# Minibinder variants against a HEPN domain-containing protein

The target is a HEPN domain-containing protein from Alphaproteobacteria.

Target sequence: MDLPVYSGEGVAPADVMRLAAEYHEAAELLHKQRRKGEPISLAPCRFVALHAIELYLNAFLLMKGVDHKALRALQHNLADRAQRAQETSLVLRQGTLSHLMDRSSREYLITRYSPELPATLPQLTRLMATLKDLATKVSATAANTKQTRGRQPF

Starting binder: SNLYNLTPKEDRILDREFEIMDEMEAVAKAAGMTDSEAILDKSSDNHKRYAAAFKKHEDLMAQ

All structures and binding effects here are predicted by computation, and none is measured experimentally.

## The binder's helices and N-terminal loop

What do L3->R, M21->D and M24->A together do to the starting binder?

Prediction: They are predicted to be very harmful. Originally, binder L3 rests against target A21, H24 and E25, binder M21 against target T125 and R126, and binder M24 grazes target Q123. The variant cannot be placed reliably, perhaps because charges replace two hydrophobic contacts. The starting design remains the incumbent, the best so far.

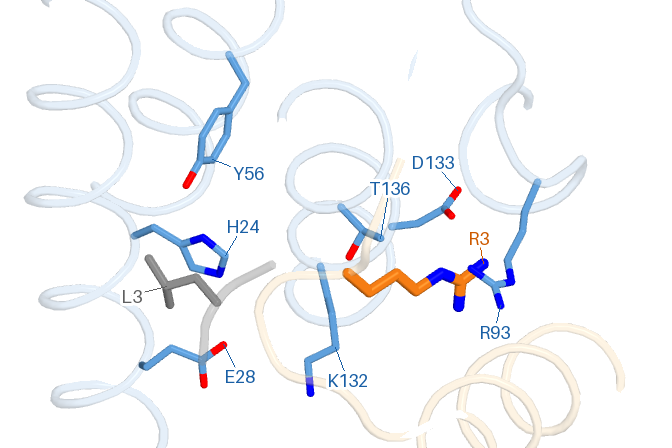
L3->R overlaid on the earlier pose, with the old side chain gray, the new one orange, and target residues including H24, E28 and K132 blue. Only one of the repeated predictions is pictured each time, with dashes for its possible hydrogen bonds; the text counts only contacts that most of the models share.

How does I39->W, in the binder's second helix, affect binding?

Prediction: Predicted affinity increases. Neither side chain touches the target consistently, and binder E25 stops packing against target R126, so the contacts do not explain the gain. W39 joins the incumbent.

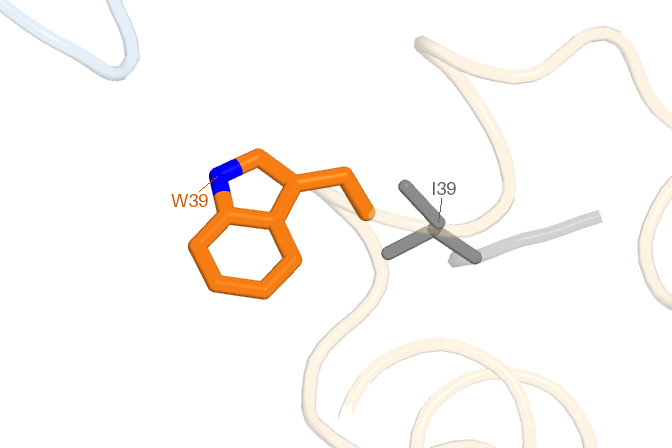
I39->W, with no target residue near enough to draw.

What follows from L14->Q in the first helix?

Prediction: This mutation is predicted to weaken binding and is not kept. Leucine lies against target R93, A129, K132 and D133, whereas glutamine retains only R93, adding a hydrogen bond there. The binder shifts, losing its L3 contacts while its E17 gains a salt bridge to target K132. Although charged, this patch probably offers carbon-rich side-chain stems that suit leucine.

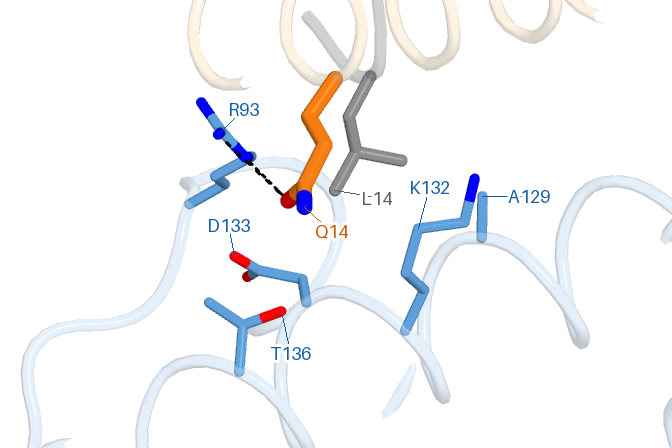
L14->Q beside target R93, A129, K132 and D133.

What happens when L14->K accompanies F18->D?

Prediction: Predicted affinity decreases sharply, so the incumbent stands. Binder L14 and F18 normally share target R93 and A129, with the ring also covering target G95 and T96. No dependable binding arrangement emerges for the variant. Burying charges costs them their surrounding water, a plausible penalty at either position.

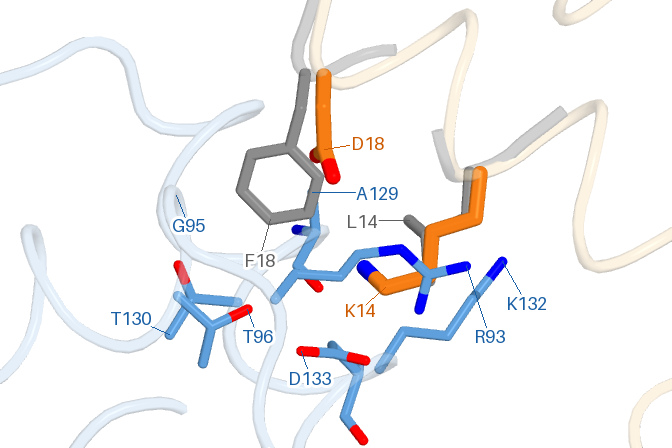
L14->K and F18->D overlaid on the earlier pose, near target R93, G95, T96 and A129.

How does a variant carrying Y4->I, E17->N and E58->D fare?

Prediction: The combination is predicted to be highly damaging and is dropped. Binder Y4 spans target M17, Y56, A135 and S139, but isoleucine reaches only S139. Binder D58 loses the salt bridge that glutamate makes with target K36, while position 17 stays marginal. Shorter reach at both 4 and 58 could contribute.

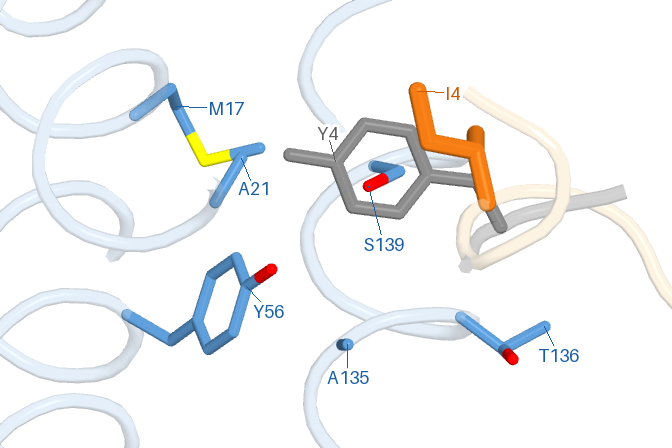
Y4->I among target M17, Y56, A135 and S139.

What is the effect of Y4->H, F18->Y and E25->P?

Prediction: Together they are predicted to weaken binding greatly, leaving the incumbent in place. They alter two aromatic contacts and remove the acid that pairs with target R103 and R126, and the variant's placement is uncertain. Proline may also distort the first helix, but no single mutation can be blamed.

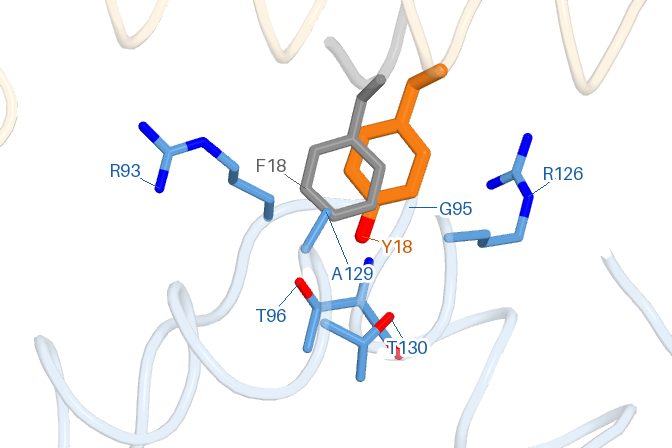
F18->Y overlaid on the earlier pose, near target R93, G95, T96 and A129.

## Around target Q123 and R126

Where do L3->H, E25->D and Y50->N leave binding?

Prediction: Predicted affinity decreases, and the variant is set aside. Binder H3 only brushes target E25, the shorter binder D25 keeps target R126 but loses R103, and binder N50 lacks tyrosine's hydrogen bond to target Q123. The binder moves, drawing its Y4 away from target M17, Y56 and S139. New contacts from binder E37 to target L42 and R46 apparently fail to compensate.

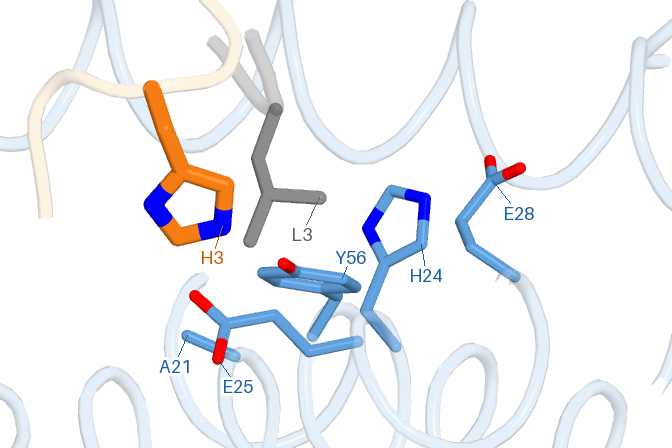
L3->H beside target A21, H24 and E25.

How do M21->F, D35->E and S36->R compare with the incumbent?

Prediction: The set is predicted to be helpful, and all three carry forward. Binder F21 keeps methionine's packing against target T125 and R126 and adds A129. Position 35 loses target Q123, and binder R36 touches target A119 without serine's hydrogen bond. Salt bridges from binder D22 and E58 also disappear. The broader ring may outweigh these losses, though its contribution is not isolated.

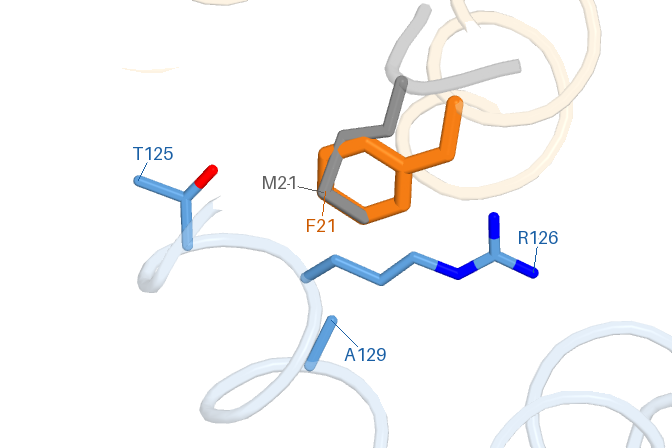
M21->F against target T125, R126 and A129.

## Around target Y56 and K132

What does Y4->F do on its own?

Prediction: It is predicted to be harmless, with essentially unchanged binding. Phenylalanine gives up the hydrogen bond to target Y56 but still contacts target M17, Y56, A135 and S139. This suggests that the ring matters more than the hydroxyl. The incumbent keeps Y4.

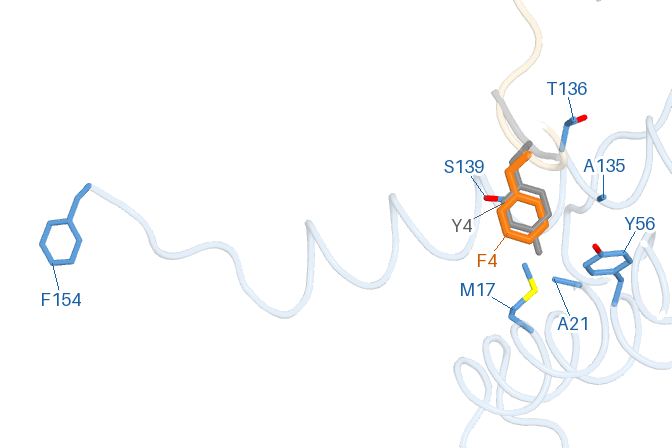
Y4->F among target M17, Y56, A135 and S139.

How does the binder respond to L6->R in the same loop?

Prediction: Arginine is predicted to be tolerated, without a gain, so L6 stays. Leucine sits against target K132 and T136, while arginine hydrogen-bonds to T136 and the K132 backbone. It also brings positive charge near target R93, and binder L14 and F21 lose some packing, which may cancel the benefit.

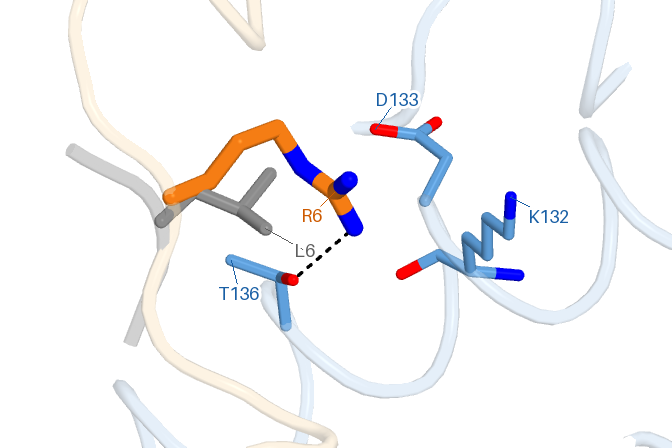
L6->R near target K132, D133 and T136.

What comes of pairing L3->A with F18->M?

Prediction: The pair is predicted to be harmful and is not adopted. Alanine loses leucine's contacts with target A21, H24 and E25. Methionine retains target G95, T96 and A129 but misses R93, and binder Y4 trades target M17 and Y56 for H24. Reduced coverage at either site could be responsible.

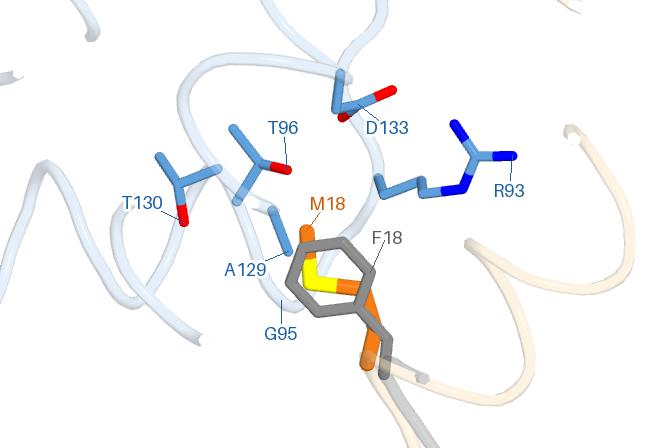
F18->M beside target R93, G95, T96 and A129.

What about L6->M together with M24->Y?

Prediction: These mutations are predicted to be strongly advantageous, and both enter the incumbent. Binder M6 preserves leucine's contacts with target K132 and T136. Binder Y24 lies against target Q123 and hydrogen-bonds to it, where methionine merely grazes it. The backbone of binder L3 and N5 also gains hydrogen bonds to target K132, so both regions may contribute.

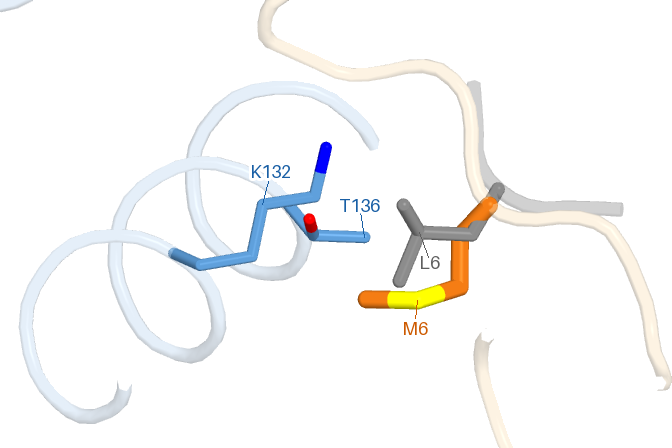
L6->M next to target K132 and T136.

## The target surface from A119 to A129

What does F21->N do to binding?

Prediction: Predicted affinity decreases steeply, so F21 stays. Asparagine hydrogen-bonds to target T125 and still touches R126, but loses the ring's packing against T125 and A129. Farther away, binder L3 loses much of its contact. A small polar group seems a poor substitute for hydrophobic bulk here.

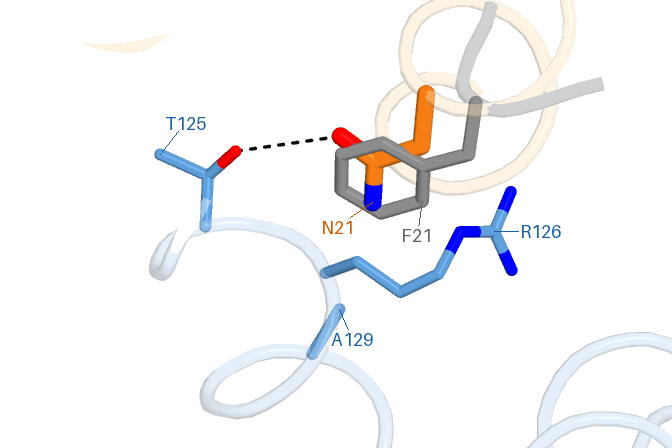
F21->N beside target T125, R126 and A129.

How do E17->R, E25->H and E35->Y fare as a group?

Prediction: They are predicted to be severely damaging, and none is kept. In the incumbent, binder E17 skims target A129, binder E25 pairs with target R103 and R126, and binder E35 touches target P122. The variant has no trustworthy docked structure. Removing negative charge opposite those arginines is one possible cause.

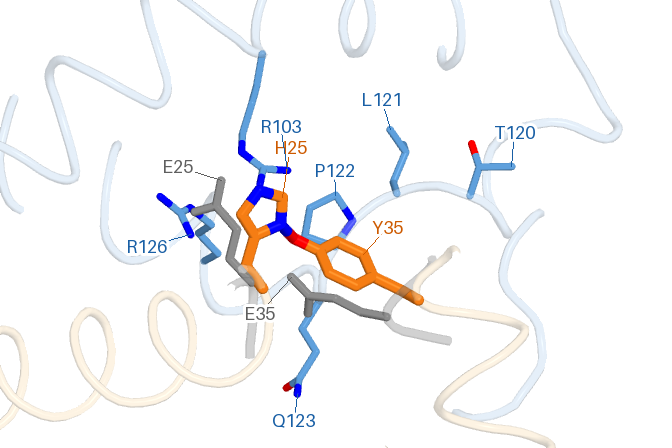
E25->H and E35->Y overlaid on the earlier pose, near target R103, P122, Q123 and R126.

What is the result of R36->M in the second helix?

Prediction: Methionine is predicted to weaken binding substantially, and the incumbent retains R36. Arginine contacts target P39 and A119, while methionine keeps only A119. Binder T34 and E35 lose target T120 and P122, respectively, and binder Y24 loses its hydrogen bond to target Q123. Arginine's reach may help seat this whole region.

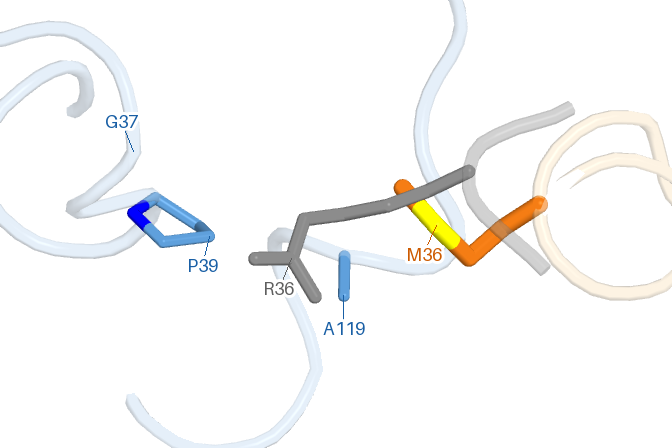
R36->M near target G37, P39 and A119.

What happens with L3->I and E35->I?

Prediction: This variant is predicted to be very harmful and is discarded. Binder I3 still meets target A21, H24 and E25 but lacks the backbone hydrogen bond to target K132. Binder I35 leaves target P122, and binder Y4 and Y24 lose their hydrogen bonds. Isoleucine branches close to the backbone, which might disturb either site.

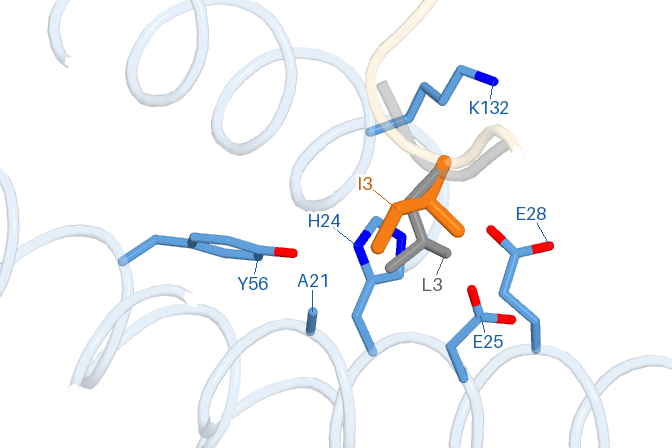
L3->I beside target A21, H24, E25 and K132.

How does Y24->L compare with the incumbent?

Prediction: Predicted affinity decreases, so Y24 remains. Leucine scarcely reaches target Q123, forfeiting tyrosine's packing and hydrogen bond, and binder F21 loses target A129. Hydrophobicity alone appears insufficient to replace a long ring with a polar tip.

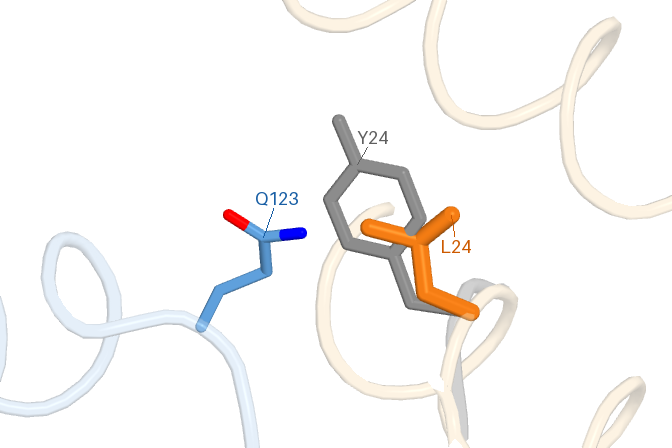
Y24->L next to target Q123.

## The whole interface

The best design carries L6->M, M21->F, M24->Y, D35->E, S36->R and I39->W, and is predicted to bind far more strongly than the starting binder.

Its sequence: SNLYNMTPKEDRILDREFEIFDEYEAVAKAAGMTEREAWLDKSSDNHKRYAAAFKKHEDLMAQ

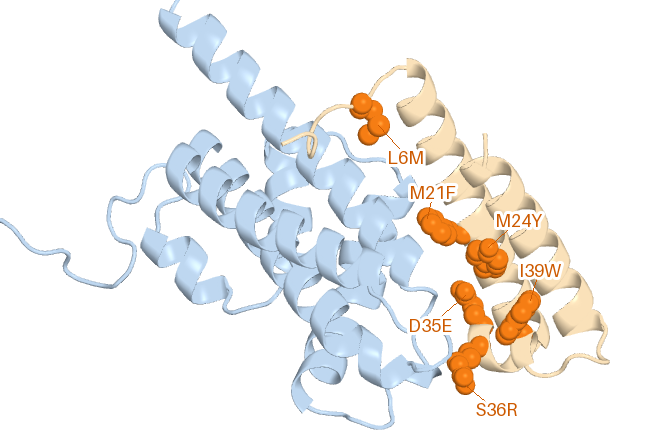
The final complex, with the target pale blue, the binder pale orange and side chains that differ from the start as orange spheres.

The predictions favor a hydrophobic stripe of binder L14, F18 and F21 across target R93, T125 and A129. Acids flank it, with binder D11 and D15 facing target R93, and binder E25 facing target R103 and R126. They also favor binder Y24 against target Q123, binder R36 against target P39 and A119, and binder W39, whose benefit is unexplained.

In the binder's N-terminal loop, position 4 accepts tyrosine or phenylalanine, and position 6 is permissive. Leucine looks safest at 3, although replacements there, as at 18 and 25, come only alongside other mutations.

The predictions argue against polar side chains at binder positions 14 and 21, even when they add a hydrogen bond, and against shorter, nonpolar replacements for Y24 and R36.